# Mutating a minibinder against a bacterial SCP orthologue domain

The target was a bacterial SCP orthologue domain-containing protein from Actinomycetota.

Target sequence: MPARLRVQPPAEVAAARARIAEATAAGTTPERADLRLLVKHYLAVLETRAPGRSVEVRVPPFAAVQVIEGVRHTRGTPPAVIETDAATWIALATGELDWTAATDAGRVVASGERTDLTPYLPLD

Starting binder: EDEDEKEIKELYKLASSSFSGISFSEDYPIKDDGITFTFYRDKSLKVTAPKDNPKKKEVYNDMKEYLKQYI

Here is the predicted structure of the unmutated complex.
């Protein structure tokens, strides 16, 4: 079954964001289903805004997408990779964390060219 | 348990099929809820899991879906 990410209804996105904010404020672990929903949602938004196969954005274990126009030399791996955890990705997507702060804090692993997502953020 | 062995065997099959799509230059660990999935440069996968993890089934299912993106 090929993975195809879909944007989620705004009400479901808002509810998941609210539940995660509440858990974070309470010092508890966010629900896994809420993290999964938001990660997949915002990766789908990025893919829609910046279609292409030059950069792979990974948010394991929930999803990865290839985005952004550019050179692709093989059908295998893209020339550039960006990896974050779910909390970091969601914070970037919502604008709660800027790209430079995330990279300075070591919360993003980036390799290859054109891995600066600043032009596309936030995604909400 | 015997169910865990079946799930892990399915993961190894999916990982074997996904290695051409996964880009890494060193051994590549993915950690999820105390379970570690280590992808080695020799194209093998090792799963290290605590014996008692109540979210284990959900974690394995998410990893299976993640690996399918690379096939």

All structures and binding changes described here were predicted by computation, and none was measured.

## 1. Candidate Y28F, D33P, E58D, D62Y

The prediction for Y28F, D33P, E58D and D62Y was strongly affinity-reducing. No reliable complex emerged, so the starting binder remained the working design. Its Asp62, in the second helix, had formed salt bridges with target Arg32 and Arg36, which neutral tyrosine cannot do. Phenylalanine also lacked the hydroxyl with which binder Tyr28 hydrogen-bonded to target Glu83. Either loss may have mattered.

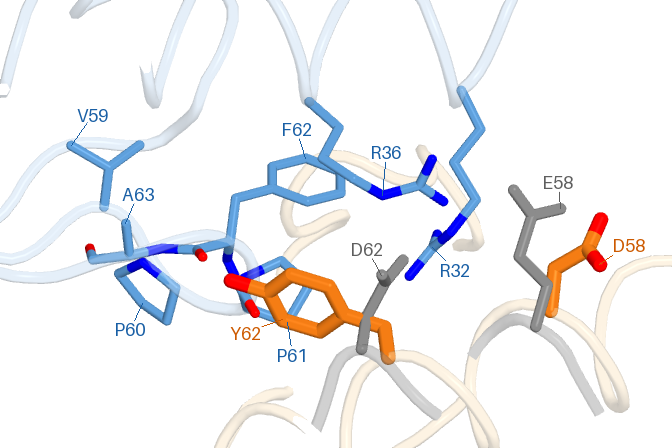
D62Y and E58D overlaid on the earlier pose near target Arg32 and Arg36, with old side chains gray, new ones orange and target residues blue. Throughout, dashed lines are the polar contacts of just the one model drawn; a bond that most other predictions lack is treated as absent in the text.

## 2. Candidate I22M, V47I

With I22M and V47I, the candidate was predicted to bind more tightly, and it became the working design. Neither the loop methionine nor the isoleucine in the third strand touched the target consistently. Elsewhere, binder Asp33 gained a salt bridge to target Arg32, while binder Met63 and Tyr66 gained packing against target Pro61 and Ala64, respectively. The benefit was probably indirect.

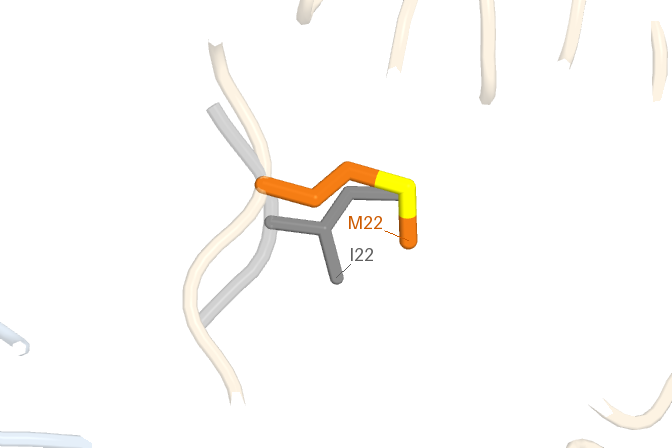
I22M, with no target residue near enough to be shown.

## 3. Candidate S23W, I30V, D62M, Y66F

Introducing S23W, I30V, D62M and Y66F gave far looser predicted binding, with no dependable placement on the target. Methionine removed the charge of binder Asp62, and valine shortened the side chain that had rested on target Pro60. Tryptophan added bulk where binder Ser23 had approached target Arg58 and Pro78. Their separate effects could not be distinguished.

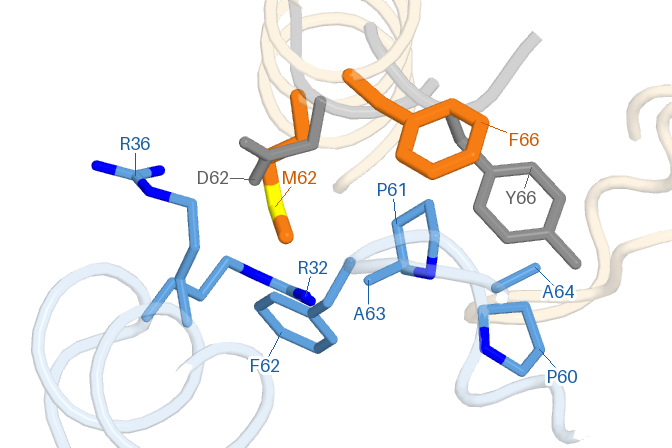
Y66F and D62M beside target Arg32, Arg36 and Pro60 to Ala64.

## 4. Candidate S23T, D32S, Y66D, Q69D

S23T, D32S, Y66D and Q69D were together predicted to lower affinity sharply, leaving the binding mode unresolved. Binder Tyr66 had covered target Pro60, Pro61, Ala63 and Ala64, a nonpolar patch likely to suit aspartate poorly. Also replaced were binder Gln69, which hydrogen-bonded to the backbone of target Ala64, and binder Asp32, a salt-bridge partner of target Arg32.

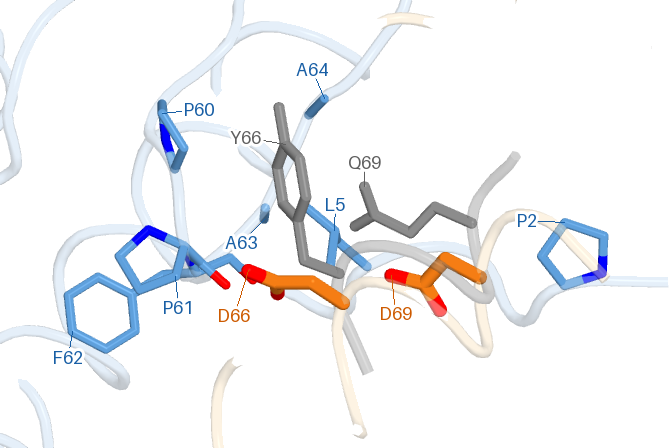
Y66D and Q69D overlaid on the earlier pose near target Pro60 to Ala64.

## 5. Candidate D32L, Y66M

The candidate bearing D32L and Y66M was modelled as a much looser binder than the working design and found no convincing position. Leucine in the first strand could not pair with target Arg32 as aspartate had. Methionine was nonpolar but lacked the flat ring that tyrosine had presented to the target's prolines.

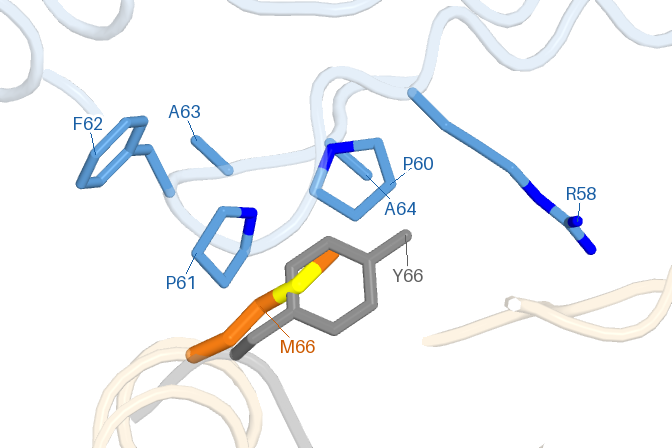
Y66M beside target Arg58 and Pro60 to Ala64.

## 6. Candidate S23A, Y66H

With S23A and Y66H in place, predicted binding loosened. Binder Ala23 kept the hydrogen bond to target Arg58, which used the binder's backbone and needed no serine hydroxyl. Binder His66 hydrogen-bonded to the backbone of target Pro61 and reached Phe62, but gave up Pro60 and Ala64. Binder Asp33 also lost its salt bridge. The new contacts apparently did not compensate.

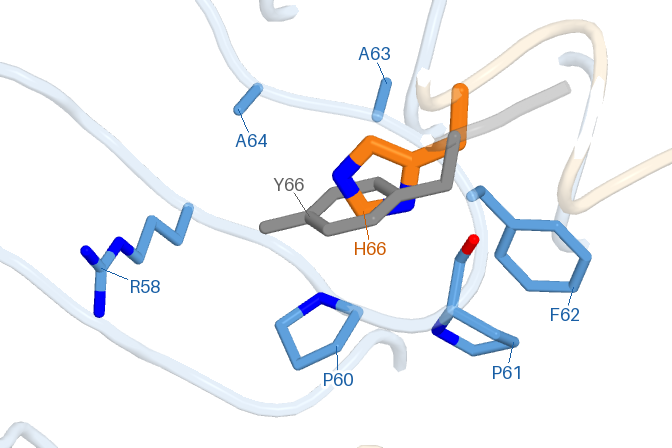
Y66H beside target Arg58 and Pro60 to Ala64.

## 7. Candidate E58S, Y66I

The computed verdict on E58S and Y66I was a large loss of affinity, without a trustworthy complex. Binder Glu58 had lain against target Arg32, and serine offered neither its reach nor its charge. Branched isoleucine may also have fitted the target's proline patch less well than tyrosine.

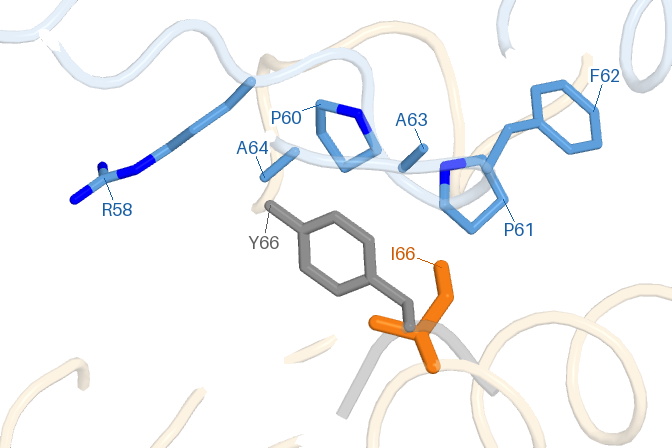
Y66I overlaid on the earlier pose near target Pro60 to Ala64.

## 8. Candidate I30E, D32L

I30E with D32L produced a far looser binder in the model. The binder shifted, and although its Glu30 still packed against target Pro60, it brought a negative charge close to target Glu83. Binder Tyr28 lost its hydrogen bond to that glutamate. Binder Leu32 retained target Pro61 but had no salt bridge to Arg32. Packing thus survived at both positions while the charge pairing deteriorated, a plausible cause.

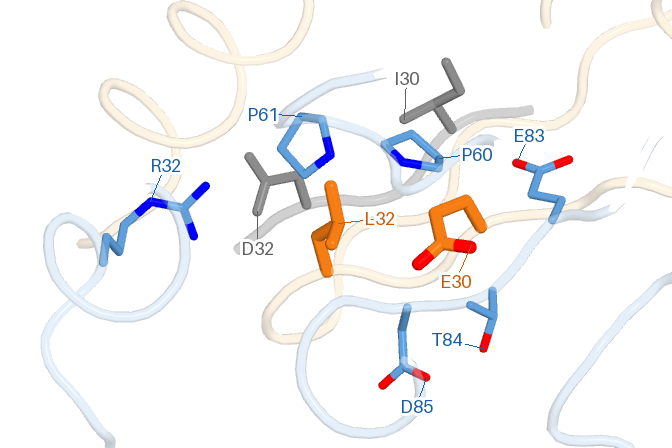
D32L and I30E near target Arg32, Pro60, Pro61 and Glu83.

## 9. Candidate D32T, D62R

On introducing D32T and D62R, expected binding weakened greatly and the binder's location became uncertain. Both aspartates had paired with target Arg32, and binder Asp62 with target Arg36 as well. One became neutral and the other positive, probably turning attraction into repulsion.

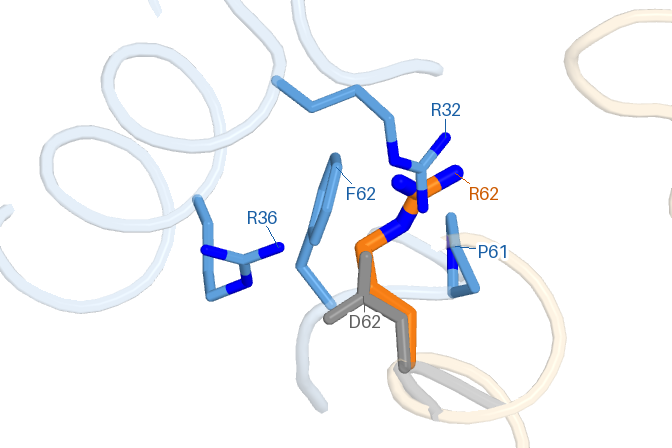
D62R overlaid on the earlier pose near target Arg32 and Arg36.

## 10. Candidate Y28F, D62I

Y28F and D62I were judged strongly affinity-reducing in the prediction, which yielded no credible arrangement. Isoleucine might have replaced the packing of binder Asp62 against target Pro61 and Phe62, but could not replace its salt bridges. The hydroxyl of binder Tyr28 was removed too, so neither mutation could be blamed alone.

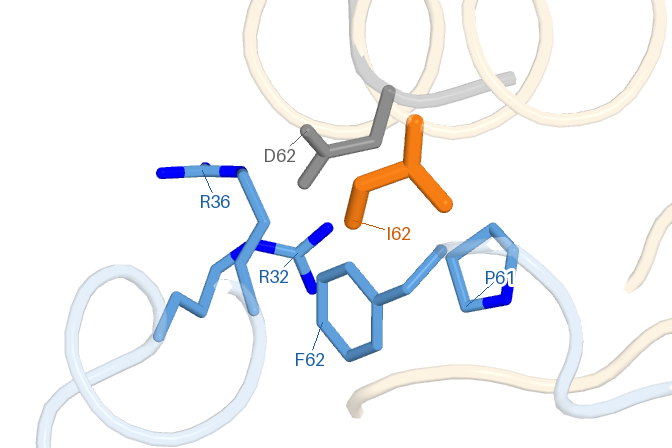
D62I overlaid on the earlier pose near target Arg32, Arg36, Pro61 and Phe62.

## 11. Candidate S18P, I30N, E58K, D62L

Combining S18P, I30N, E58K and D62L made a much looser predicted binder with no well-defined pose. Two acids facing the target's arginines became lysine and leucine, and polar asparagine replaced the isoleucine against target Pro60. Binder Ser18 had made no lasting contact, but proline could have disturbed the first helix.

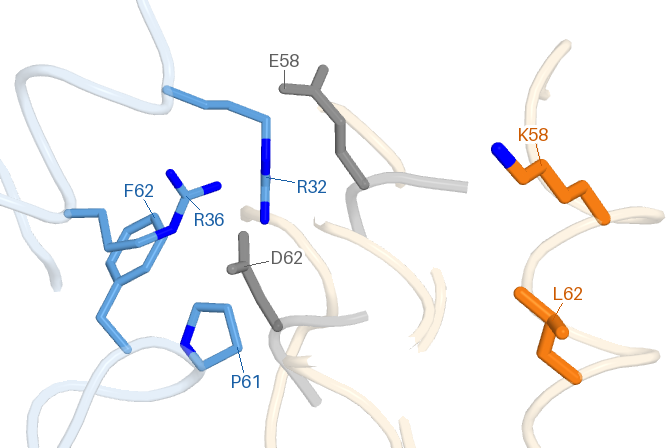
D62L and E58K overlaid on the earlier pose near target Arg32 and Arg36.

## 12. Candidate S18K, F19L, E26G, Y70F

Introducing S18K, F19L, E26G and Y70F tightened predicted binding, and all four entered the working design. Binder Tyr70 had hydrogen-bonded to target Glu56, whereas Phe70 packed against target Ala64, a fitting partner for a nonpolar ring. Binder Lys18 and Leu19 only grazed target Arg58, and Gly26 made no consistent contact.

The binder also shifted. Its Ser23 exchanged target Arg58 for Glu83, its Tyr28 left Glu83 for target Val109, and its Val59 met target Arg32. The gain could not be assigned to one mutation.

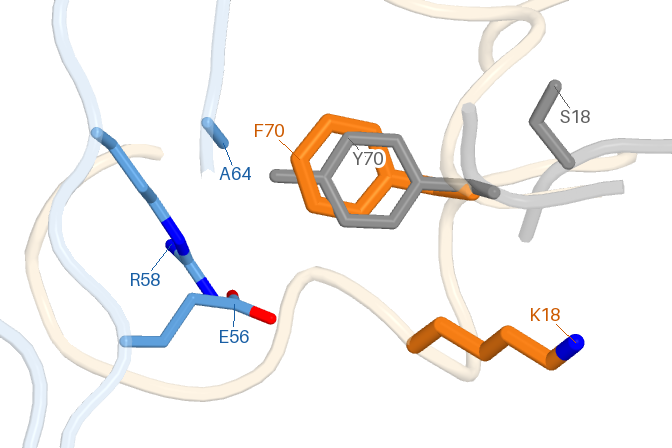
Y70F and S18K near target Glu56, Arg58 and Ala64.

## 13. Candidate F24Y, D32N, V59T, Y66R

The forecast for F24Y, D32N, V59T and Y66R was a steep fall in affinity, with no secure docking position. Asparagine kept roughly the shape of binder Asp32 without the charge that paired with target Arg32. Arginine put a charge where tyrosine had covered target Pro60, Pro61 and Ala63. Both were plausible liabilities.

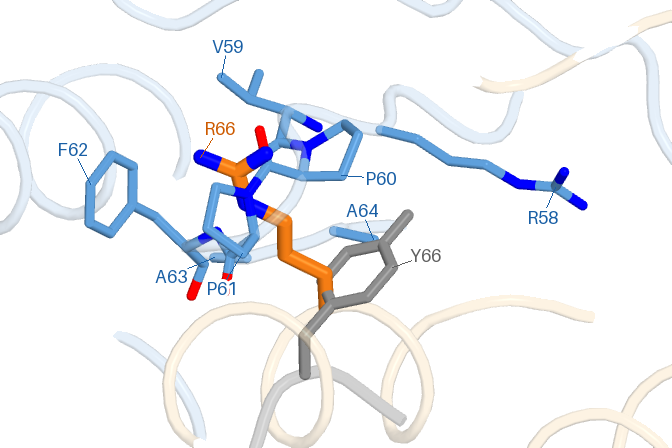
Y66R overlaid on the earlier pose near target Arg58 to Ala64.

## 14. Candidate M22L, I30L, M63L, Y66H

The candidate carrying M22L, I30L, M63L and Y66H was expected to bind far more loosely and could not be placed reliably. Binder Met22 had by now packed against target Val109 and Ser111, binder Ile30 against target Pro60, and binder Met63 against target Pro61. The leucines preserved nonpolar character but changed shape, which may have compounded the effect of the smaller ring at binder position 66.

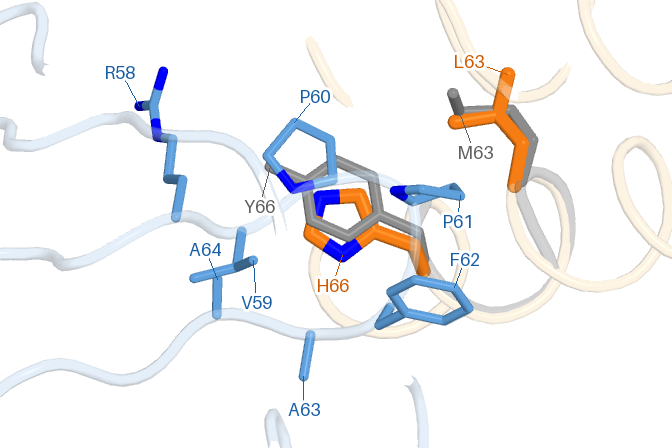
Y66H and M63L overlaid on the earlier pose near target Arg58 to Ala64.

## 15. Candidate L19E, S20V, M22L, Y66F

With L19E, S20V, M22L and Y66F, modelled binding became much looser. Binder Phe66 kept tyrosine's packing partners, so its contacts did not explain the decline. The binder shifted, however, with position 20 losing a backbone hydrogen bond to target Arg58 and position 22 leaving target Val109 and Ser111. Binder Glu19 found no stable partner. Restored hydrogen bonds from binder Ser23 and Tyr28 were apparently insufficient.

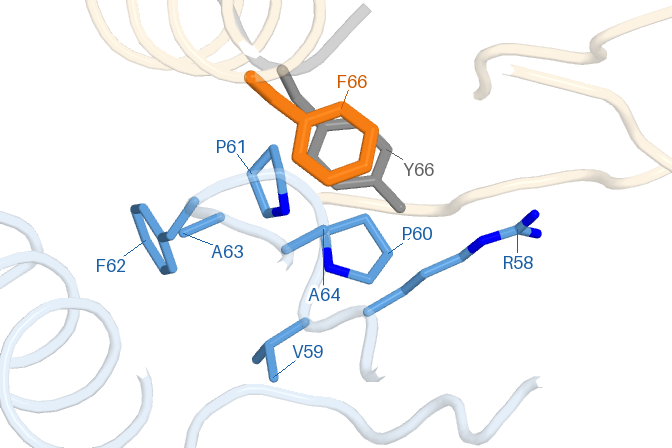
Y66F beside target Arg58 to Ala64.

## 16. Candidate Y28E, V59N, M63E, Y66F

Y28E, V59N, M63E and Y66F were computed to be severely affinity-reducing, and no reliable complex formed. Binder Tyr28, Val59 and Met63 had packed against target Val109, Arg32 and Pro61, respectively. Charged or polar replacements probably suited that packing poorly, since such groups are costly to strip of water.

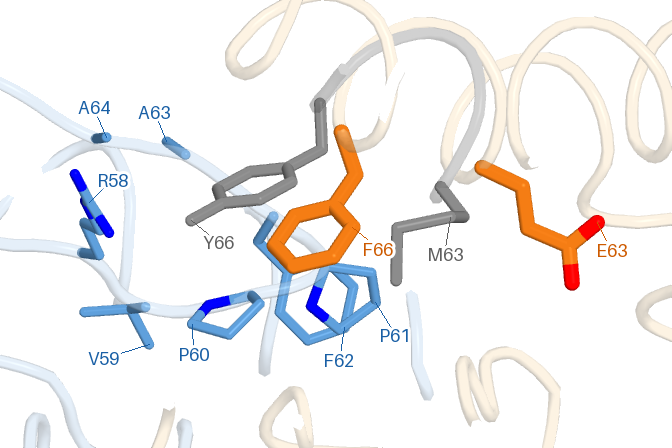
Y66F and M63E overlaid on the earlier pose near target Arg58 to Ala64.

## 17. Candidate Y66W, Q69Y

Y66W and Q69Y gave a far looser predicted binder than the working design, despite broader contact. Binder Trp66 added target Arg58, Phe62 and a hydrogen bond to the Ala63 backbone. Binder Tyr69 reached target Ala3 and Leu5 but lacked glutamine's hydrogen bond to the Ala64 backbone. Binder Asp33 lost its salt bridge, although the contacts did not clearly account for so large a decline.

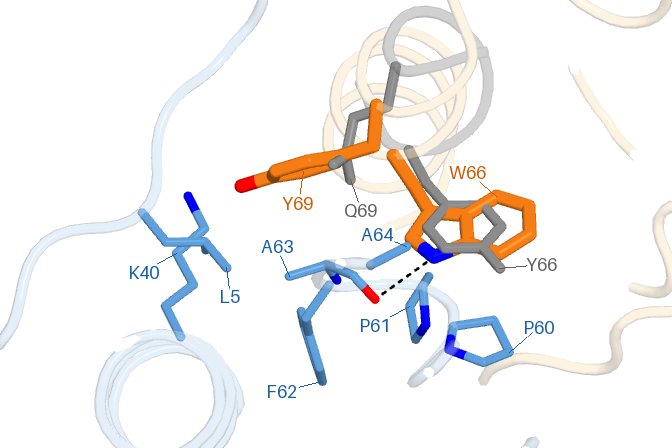
Y66W and Q69Y near target Leu5, Lys40 and Pro60 to Ala64.

## 18. Candidate D62V, Y66V

Introducing D62V and Y66V greatly loosened predicted binding and left the pose undetermined. The second helix lost both the aspartate bridging target Arg32 and Arg36 and the ring covering the target's prolines. Valine, small, uncharged and a poor helix former, probably served neither role.

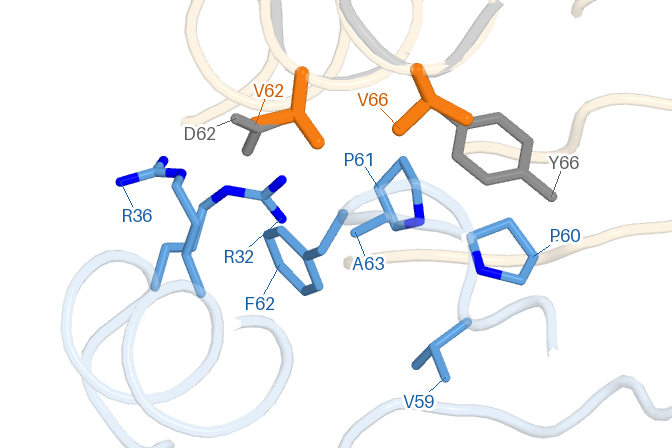
Y66V and D62V overlaid on the earlier pose near target Arg32, Arg36 and Val59 to Ala63.

## 19. Candidate D2S, N53H

The prediction for D2S and N53H was affinity-enhancing, and both were kept. Neither loop position contacted the target consistently before or after. Binder Leu19 gained a backbone hydrogen bond to target Arg58, and binder Tyr28 returned from target Val109 to Glu83, while binder Ser23 and Asp33 lost their bonds to target Glu83 and Arg32. How the mutations caused this was unclear.

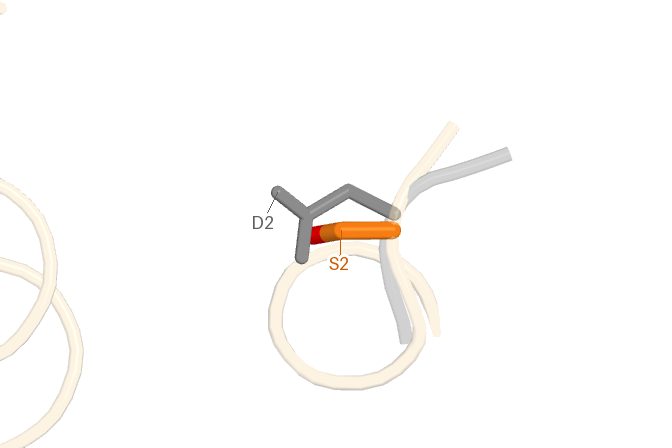
D2S, with the old binder overlaid on the new pose and no target residue near enough to be shown.

## What the predictions favored

Candidate 19 was the best design overall, with a confidently modelled interface and far tighter predicted binding than the start. It carried D2S, S18K, F19L, I22M, E26G, V47I, N53H and Y70F.

Final binder: ESEDEKEIKELYKLASSKLSGMSFSGDYPIKDDGITFTFYRDKSLKITAPKDHPKKKEVYNDMKEYLKQFI

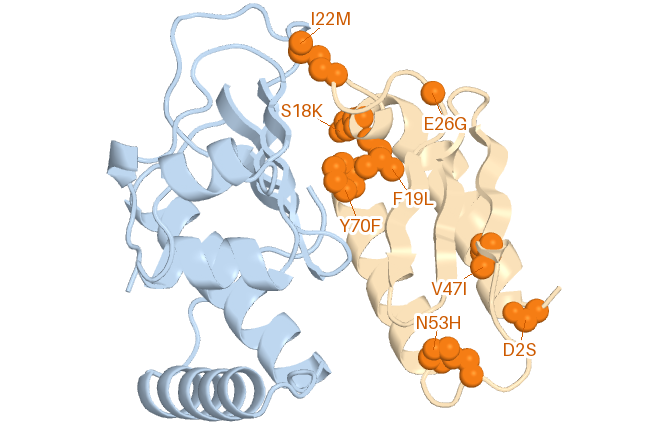
The final complex, with the target pale blue, the binder pale orange and side chains differing from the start as orange spheres.

The predictions favored acids at binder positions 32, 58 and 62, facing target Arg32 and Arg36. Over the target's nonpolar stretch from Pro60 to Ala64, they favored binder Ile30 and Tyr66, with Gln69 hydrogen-bonding to the target backbone and Phe70 packing alongside. Binder Tyr28 supplied a hydroxyl for target Glu83, the backbone of binder Lys18 and Leu19 engaged target Arg58, and binder Met22 rested on target Ser111 and Gly112.

The changes to avoid were neutral or positive replacements for those acids, a negative charge at binder position 30, and substitutions of binder Tyr66, even aromatic ones. Because mutations always came in groups, these preferences were inferred from recurring patterns. Every predicted gain left the three acids, Ile30 and Tyr66 intact and altered the binder around them.